# An antibody Fv against a bacterial ATP-citrate synthase/succinyl-CoA ligase domain

How can an antibody cover exposed hydrophobic side chains while accommodating the charges and backbone groups between them? That is the problem posed by the helices and loops of this target, a bacterial ATP-citrate synthase/succinyl-CoA ligase C-terminal domain-containing protein. All structures and binding effects here are computed, and none has been tested experimentally.

Target: MSDENVKGIFVNIFGGIMRCDVIANGVVEAAKQIGLDRPLVVRLEGTNVEIGKRILNESGLNIVAADSMADGAQKIVALVQ

Starting Fv: VH: QVQLVQSGAEVKKPGSSVKVSCKASGGTFGDSLVSWVRQAPGQGLEWMGWIEPSSGKTNYAQKFQGRVIITADESSNTAYMELNSLKSEDTAVYYCAKEGVIRGPDGGLDVLYGFDIWGQGTMVTVSS VL: DIVLTQTPLSLPVSLGDQASISCRSSQSLDLPFLPPFLHWYLQKPGQSPKLLIYKVSNRLSGVPDRFSGSGSGTDFTLKISRVEAEDLGVYFCSQINIEGITTFGAGTKLELK

Predicted structure:
């Protein structure tokens, strides 16, 4: 994250017991606090996935939810071009 | 606004089971988790577990693991809590409650992580 | 499980008094980047609990501004600046952890002297 050559970030979240809405809120708030200016793709797995996706997508930040590892990889490649 | 309407009071014998329903009226549960919380007479509140109605995923309090089954039927907008192997100490009012999601002051999505809508409660009495 | 300890268990007041209720958790509720998921409910006799304050200090719509919440770490407080008759009942704090497990305090009964 600290390398200026980094064009985008892909985060993959697992855990059947993890609440995706909590994770999504944490990611949005972290991105705001550090002033993230690169695209961020987040794959969510667990509970409250749809609420988590809404939090990411409605944040007003360059953060995109992905449905799978392959979808996330495709999205980050597209966003950094 | 959504209202949660629960089934009527029940009297049960020890060793039996009870199944309490919770219907969303004036809307749906949406994407929100639905929890069950009970309150024995003169006592505090005790969380039993939640269900994500869209997926059927559940999480139960350890005290009730193995005795409680929480289900939902999206087509009828109804959640259910079944408690098995009833004992006299299971005598309580059983509430369903929905986690809240609102728009915050800045127009963003604000997840409360708390229960903004509660059912009216269902008294379950376990006696011989 | 996180234990929430409320004090006092009974709080006798006169109408117009300030009231203060404490909720102490067995572990810190601090989260990175997020407020603690610590909430306050009021249960009036014969009624379901009603959410008043969520995430420490946020009043739910329709909750009068005489209610305020504060705190961090393990210590949280609900204050009522001028108690009215409709405020009488039992107050519960609650928390939910990142795994979705909820616990409640034992309750504080706000009642007339």

Numbering is sequential along each chain. Each candidate is built from, and compared with, the incumbent, the best design so far.

## CDR-H3 and the central arginine

Q: What follows from heavy-chain Glu52 to Asp, Glu99 to Gln and Tyr113 to Phe, with light-chain Phe33 to Tyr?

A: The candidate ranks worse and has no reliable pose. Gln cannot keep heavy-chain Glu99's salt bridge with target Arg19, and Phe lacks Tyr113's hydrogen-bonding hydroxyl. Either could matter.

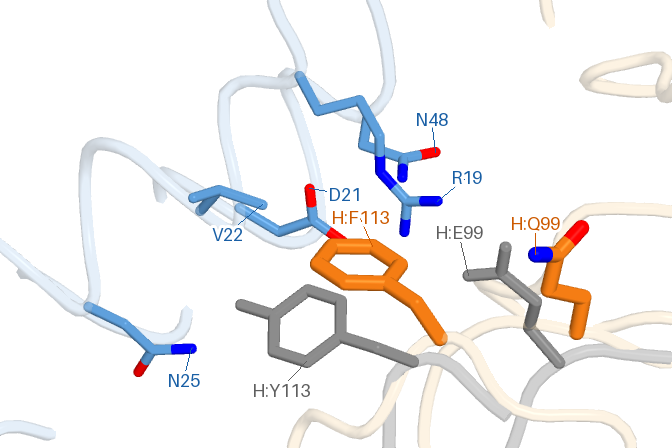
Heavy-chain Tyr113 to Phe and Glu99 to Gln, overlaid near target Arg19 and Asn25, with old side chains gray, new ones orange and target residues blue. Here and below, any dashes link polar atoms that lie close in one sampled model; the text follows the consensus of the predictions, so the two can differ.

Q: How do heavy-chain Ser32 to Gly and Asp106 to Leu fare?

A: The modelled interface improves, and both mutations enter the incumbent. Gly32, in CDR-H1, only grazes target Asn48 and Ile51, while position 106 makes no lasting contact. Heavy-chain Lys57 gains a hydrogen bond to target Gly16's backbone, although Tyr113 loses some contacts. The benefit may be indirect.

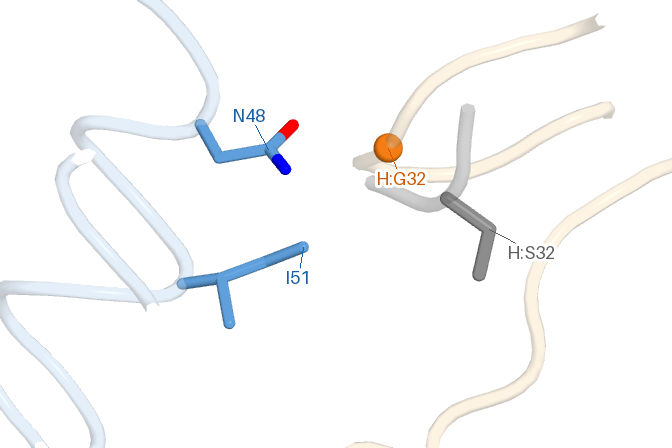
Heavy-chain Ser32 to Gly beside target Asn48 and Ile51.

Q: What about heavy-chain Glu99 to Gly and Val111 to Pro?

A: The pair is predicted to be severely damaging, leaving the placement uncertain. Gly removes the carboxylate that pairs with target Arg19, while Pro may distort CDR-H3 where Val only brushed the target.

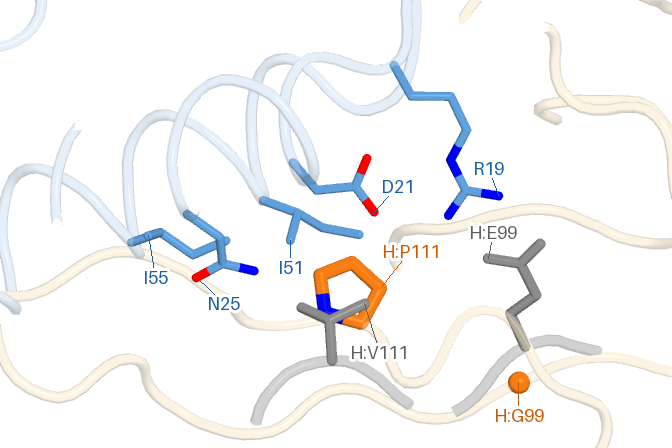
Heavy-chain Val111 to Pro and Glu99 to Gly, overlaid near target Arg19 and Asp21.

Q: What does light-chain Gly100 to Ser do?

A: It is computed to be favorable and joins the incumbent. Gly hardly reached target Arg19, whereas Ser hydrogen-bonds to it from CDR-L3. This small polar addition probably explains the gain, though heavy-chain contacts also shift, with Asn59 now meeting target Ile17.

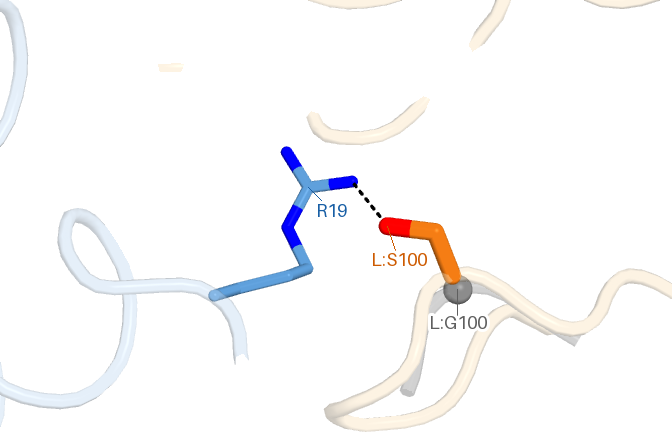
Light-chain Gly100 to Ser beside target Arg19.

## The aromatic contacts

Q: What results from heavy-chain Gly32 to Ser, Glu99 to Asn and Tyr113 to Arg, with light-chain Phe33 to Asn?

A: The candidate ranks far worse, without a dependable pose. Replacing heavy-chain Glu99 and Tyr113 this way could confront target Arg19 with a positive charge instead of a negative one. Light-chain Phe33's ring, which lay against target Glu29, Ala30 and Gln33, also disappears.

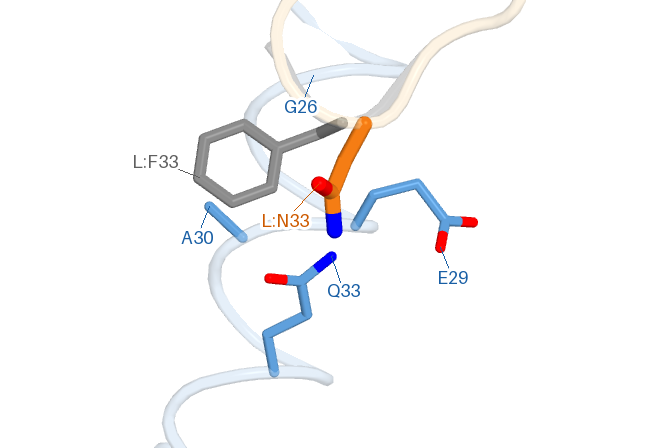
Light-chain Phe33 to Asn, overlaid near target Glu29, Ala30 and Gln33.

Q: Consider heavy-chain Trp50 to Ile, Leu109 to Tyr and Val111 to Glu, with light-chain Glu99 to Phe. What happens?

A: The modelled interface deteriorates sharply, and no clear pose emerges. Heavy-chain Trp50 covered target Ile17 and Thr47, which the smaller Ile may not manage. Glu111 could also be repelled by target Asp21, which Val touched.

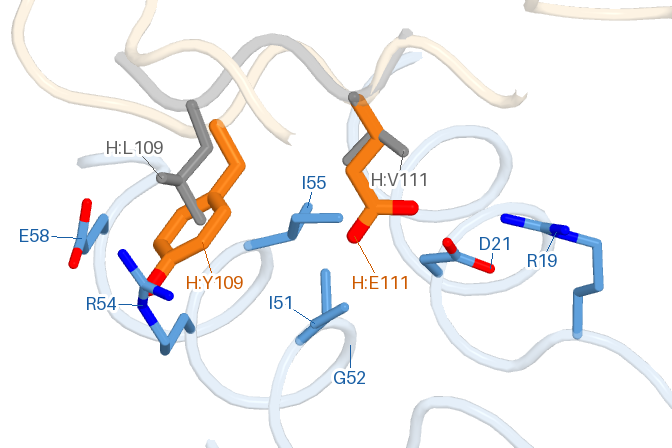
Heavy-chain Val111 to Glu and Leu109 to Tyr, overlaid near target Asp21 and Arg54.

Q: How do heavy-chain Trp50 to Ser, Glu99 to Tyr and Tyr113 to Val compare, alongside light-chain Phe37 to Tyr?

A: They are computed to be highly unfavorable. The ring over target Ile17 and the charge facing Arg19 vanish together, and both aromatic neighbors of target Val22 change. With the pose unresolved, the cause remains open.

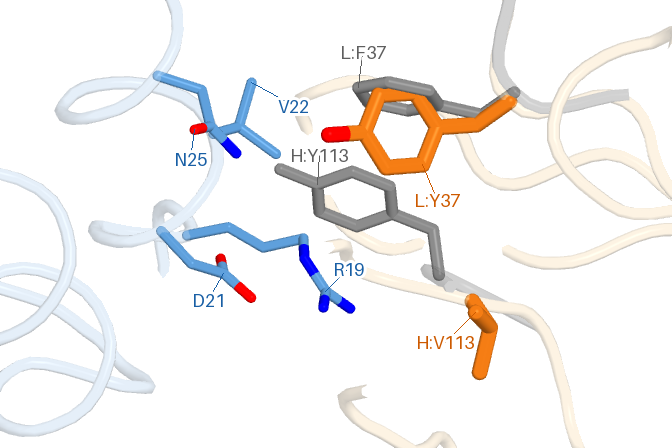
Heavy-chain Tyr113 to Val and light-chain Phe37 to Tyr, overlaid near target Val22.

## The helical faces

Q: What comes of heavy-chain Asp31 to Ser and Leu109 to Tyr, with light-chain Glu99 to Lys and Ser100 to Gly?

A: This combination ranks much worse. Heavy-chain Tyr109 hydrogen-bonds to target Arg54 but gives up Leu's hydrophobic contact with Ile55. Light-chain Lys99 still meets target Ile17, while Gly100 forfeits the hydrogen bond to Arg19. Since Ser100 helped on its own, its removal probably contributes.

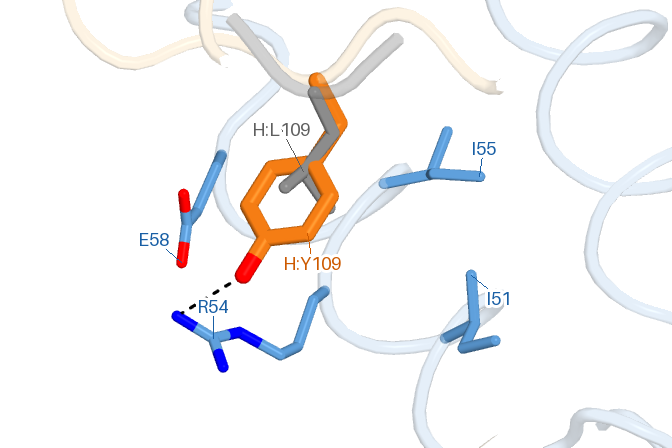
Heavy-chain Leu109 to Tyr beside target Arg54, Ile55 and Glu58.

Q: And heavy-chain Glu52 to Gly and Leu109 to Ile, with light-chain Leu34 to Tyr and Ile98 to Ser?

A: Heavy damage is predicted, with no trustworthy pose. Gly cannot reproduce heavy-chain Glu52's hydrogen bond to target Asn48's backbone. Light-chain Ile98 nestled against target Met18 and Val22, a nonpolar patch that Ser would probably cover poorly.

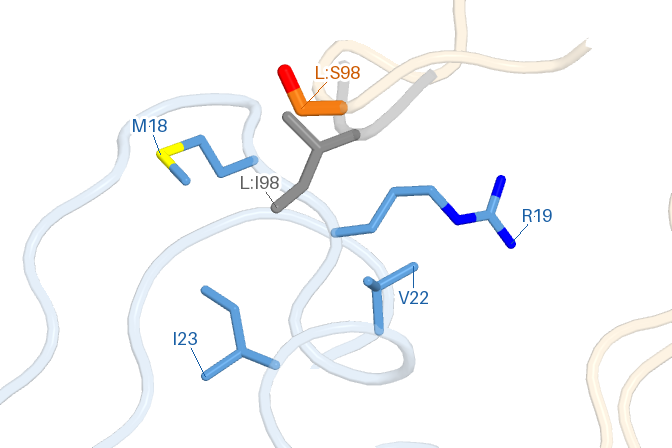
Light-chain Ile98 to Ser, overlaid near target Met18 and Val22.

Q: Where do heavy-chain Asp31 to Tyr and Val111 to Thr, with light-chain Phe33 to Leu and Leu34 to Ser, rank?

A: They rank worse. Heavy-chain Thr111 gains a hydrogen bond to target Asp21, and Tyr31 reaches Glu50. However, light-chain Leu33 trades target Gln33 for Gly26, and Ser34 loses Leu's hold on Asn25 and Gly26. The reduced CDR-L1 packing may outweigh the gains.

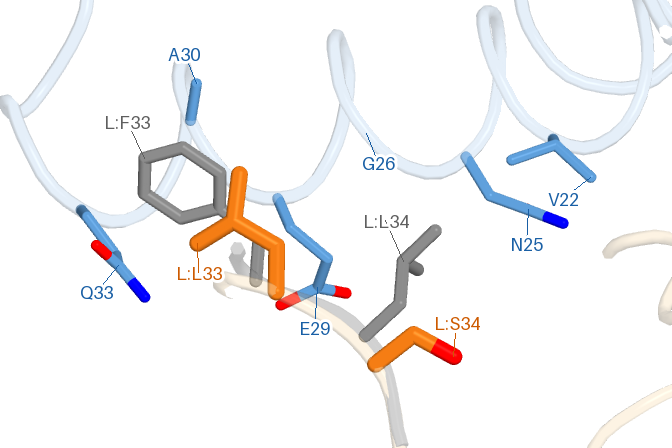
Light-chain Phe33 to Leu and Leu34 to Ser beside target Asn25, Gly26 and Gln33.

Q: What is the effect of light-chain Phe33 to Glu alone?

A: The modelled interface deteriorates. Glu still touches target Glu29 and Ala30 and now hydrogen-bonds to Gln33. That bond apparently cannot compensate for replacing a broad nonpolar ring with an acid on a helix that already carries one.

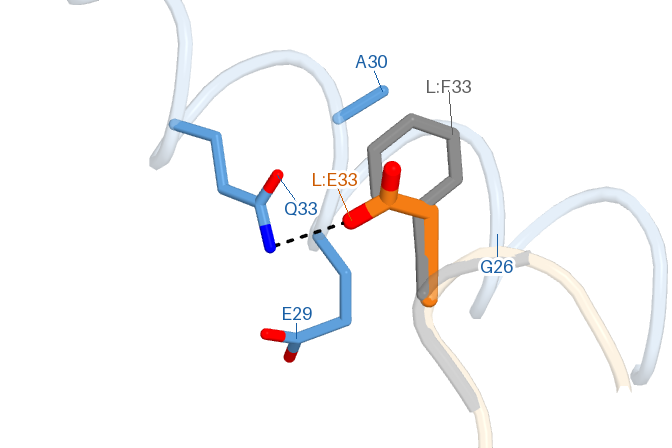
Light-chain Phe33 to Glu beside target Glu29, Ala30 and Gln33.

## CDR-H1, CDR-H2 and the surrounding loops

Q: What do heavy-chain Asp31 to Ser, Glu52 to Phe and Thr58 to Lys do, together with light-chain Ser100 to Ala?

A: The set is computed to be strongly unfavorable and yields no convincing pose. Neither Phe nor Ala can hydrogen-bond through its side chain, so heavy-chain Glu52's link to target Asn48 and light-chain Ser100's link to Arg19 are plausible casualties.

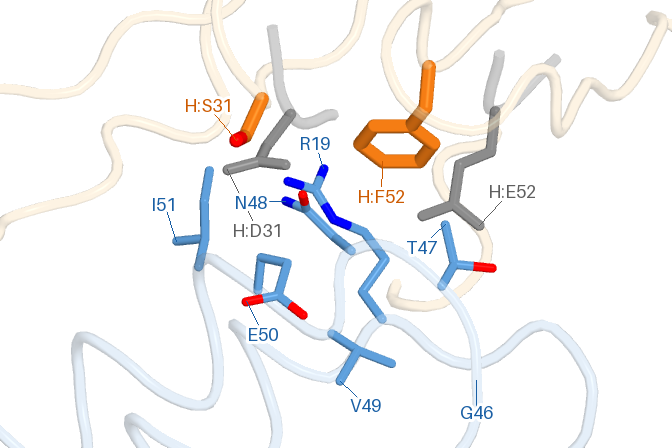
Heavy-chain Glu52 to Phe and Asp31 to Ser, overlaid near target Asn48 and Ile51.

Q: How does the Fv respond to heavy-chain Leu33 to Ile, Asp110 to Glu and Tyr113 to Ala, with light-chain Phe37 to Leu?

A: The mutations are predicted to be advantageous, and all four enter the incumbent. Yet heavy-chain Ala113 surrenders Tyr's hydrogen bonds to target Asp21 and Asn25, Ile33 and light-chain Leu37 touch the target only lightly, and heavy-chain Glu110 makes no steady contact.

Removing two rings may let neighbors settle: light-chain Leu34 now meets target Val22, heavy-chain Val111 meets Ile51, and heavy-chain Glu99 no longer crowds the like-charged Asp21. No single mutation can be credited.

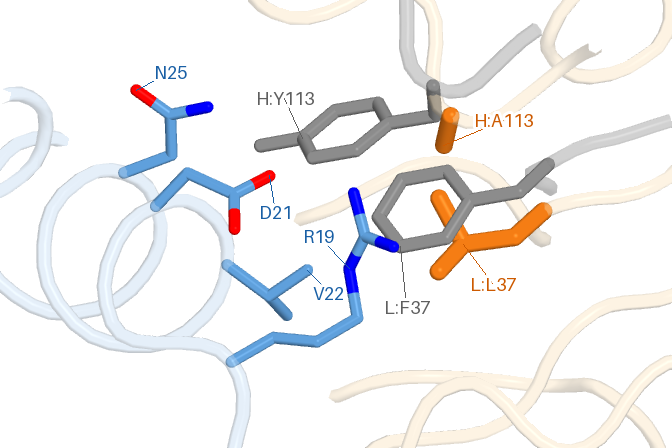
Heavy-chain Tyr113 to Ala and light-chain Phe37 to Leu beside target Asp21 and Val22.

Q: What follows from heavy-chain Gly32 to Gln, Ile33 to Val, Lys57 to Arg and Glu99 to Leu?

A: The candidate ranks far worse, and its placement is unclear. Leu cannot form a salt bridge with target Arg19. Arg57 keeps its charge, but may not reproduce Lys's hydrogen bonds to the backbone of target Gly16 and Gly46.

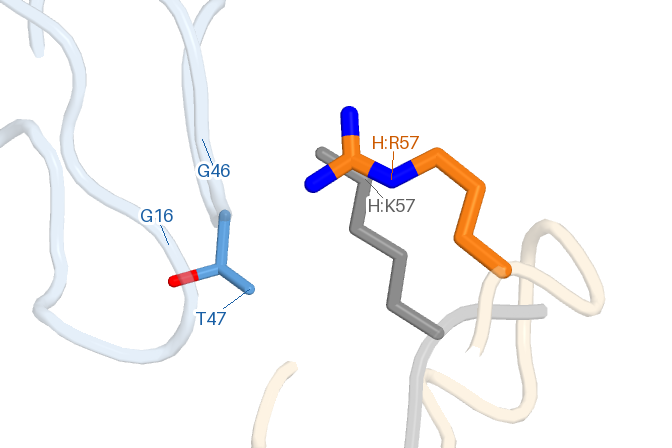
Heavy-chain Lys57 to Arg, overlaid near target Gly16 and Gly46.

Q: What about heavy-chain Gly32 to Asn and Leu109 to Ile?

A: These are computed to be unfavorable. Ile109 retains contact with target Arg54 and Ile55, and Asn32 only skims Ile51. However, heavy-chain Asp31 and Val111 both slip off target Ile51, and Glu99 again approaches Asp21. Either mutation could drive this rearrangement.

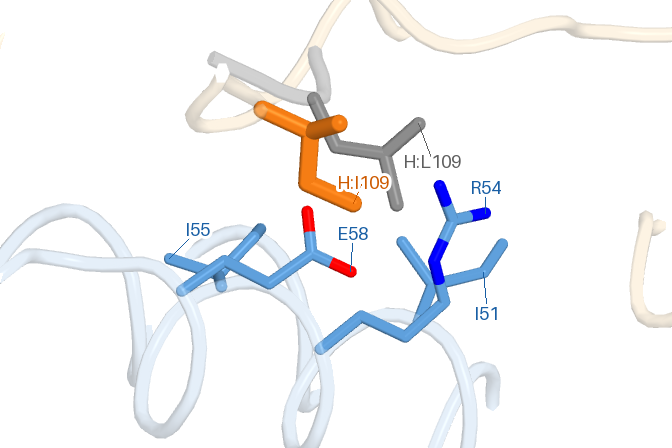
Heavy-chain Leu109 to Ile beside target Ile51, Arg54 and Ile55.

Q: How does heavy-chain Asp31 to Gly fare?

A: It is predicted to be tolerated, ranking about the same, so the incumbent keeps Asp. Gly loses the contact with target Ile51, as does heavy-chain Val111, suggesting that this packing is not essential.

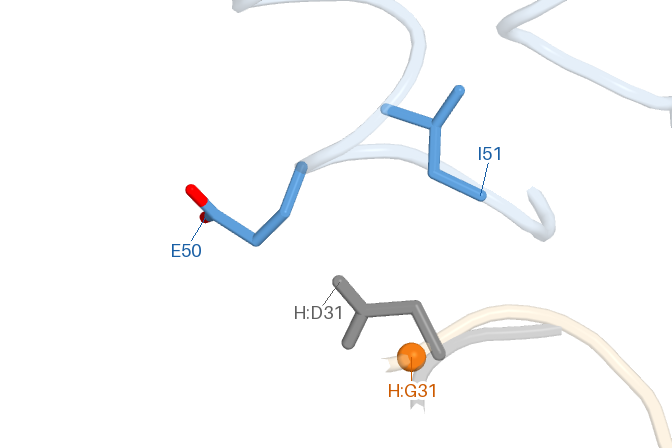
Heavy-chain Asp31 to Gly beside target Glu50 and Ile51.

Q: What does light-chain Leu37 to Arg do?

A: It ranks worse. Arg rests against target Val22, which Leu only brushed, but brings positive charge close to Arg19. Repulsion probably outweighs both that packing and a new hydrogen bond from heavy-chain Glu99 to target Asn48.

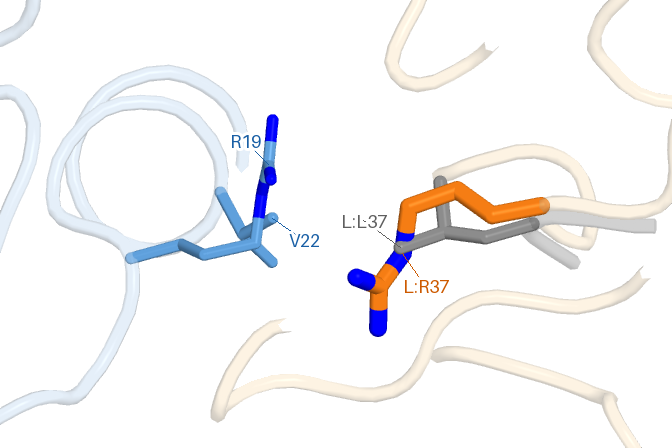
Light-chain Leu37 to Arg beside target Arg19 and Val22.

## The whole interface

The best design carries heavy-chain Ser32 to Gly, Leu33 to Ile, Asp106 to Leu, Asp110 to Glu and Tyr113 to Ala, with light-chain Phe37 to Leu and Gly100 to Ser. It ranks far better than the start, with moderate confidence in its predicted interface.

Final Fv: VH: QVQLVQSGAEVKKPGSSVKVSCKASGGTFGDGIVSWVRQAPGQGLEWMGWIEPSSGKTNYAQKFQGRVIITADESSNTAYMELNSLKSEDTAVYYCAKEGVIRGPLGGLEVLAGFDIWGQGTMVTVSS VL: DIVLTQTPLSLPVSLGDQASISCRSSQSLDLPFLPPLLHWYLQKPGQSPKLLIYKVSNRLSGVPDRFSGSGSGTDFTLKISRVEAEDLGVYFCSQINIESITTFGAGTKLELK

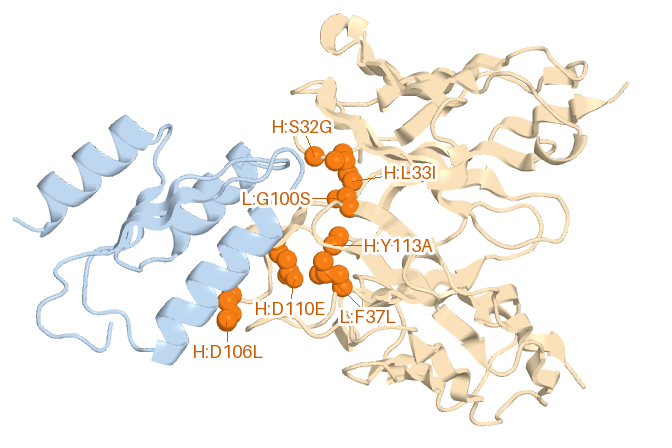
The final complex, with the target pale blue, the Fv pale orange and changed side chains as orange spheres.

The predictions favor surrounding target Arg19 with an acid at heavy-chain 99 and a small hydroxyl side chain at light-chain 100, while keeping positive charge away from light-chain 37. They favor nonpolar cover from light-chain Phe33, Leu34 and Ile98 over the target stretch from Met18 to Gln33, heavy-chain Trp50 over Ile17 and Thr47, and heavy-chain Leu109 over Ile55.

Heavy-chain Glu52 and Lys57 supply hydrogen bonds to target loop backbones, and Arg103, never varied, pairs with target Glu58. Apart from light-chain 33, 37 and 100, these preferences rest on combined mutations or modelled contacts alone.

Heavy-chain 31 appears forgiving, and heavy-chain 113 can be small when its neighbors change too. Above all, the predictions discourage removing Arg19's partners or trading nonpolar packing on the helices for an extra hydrogen bond.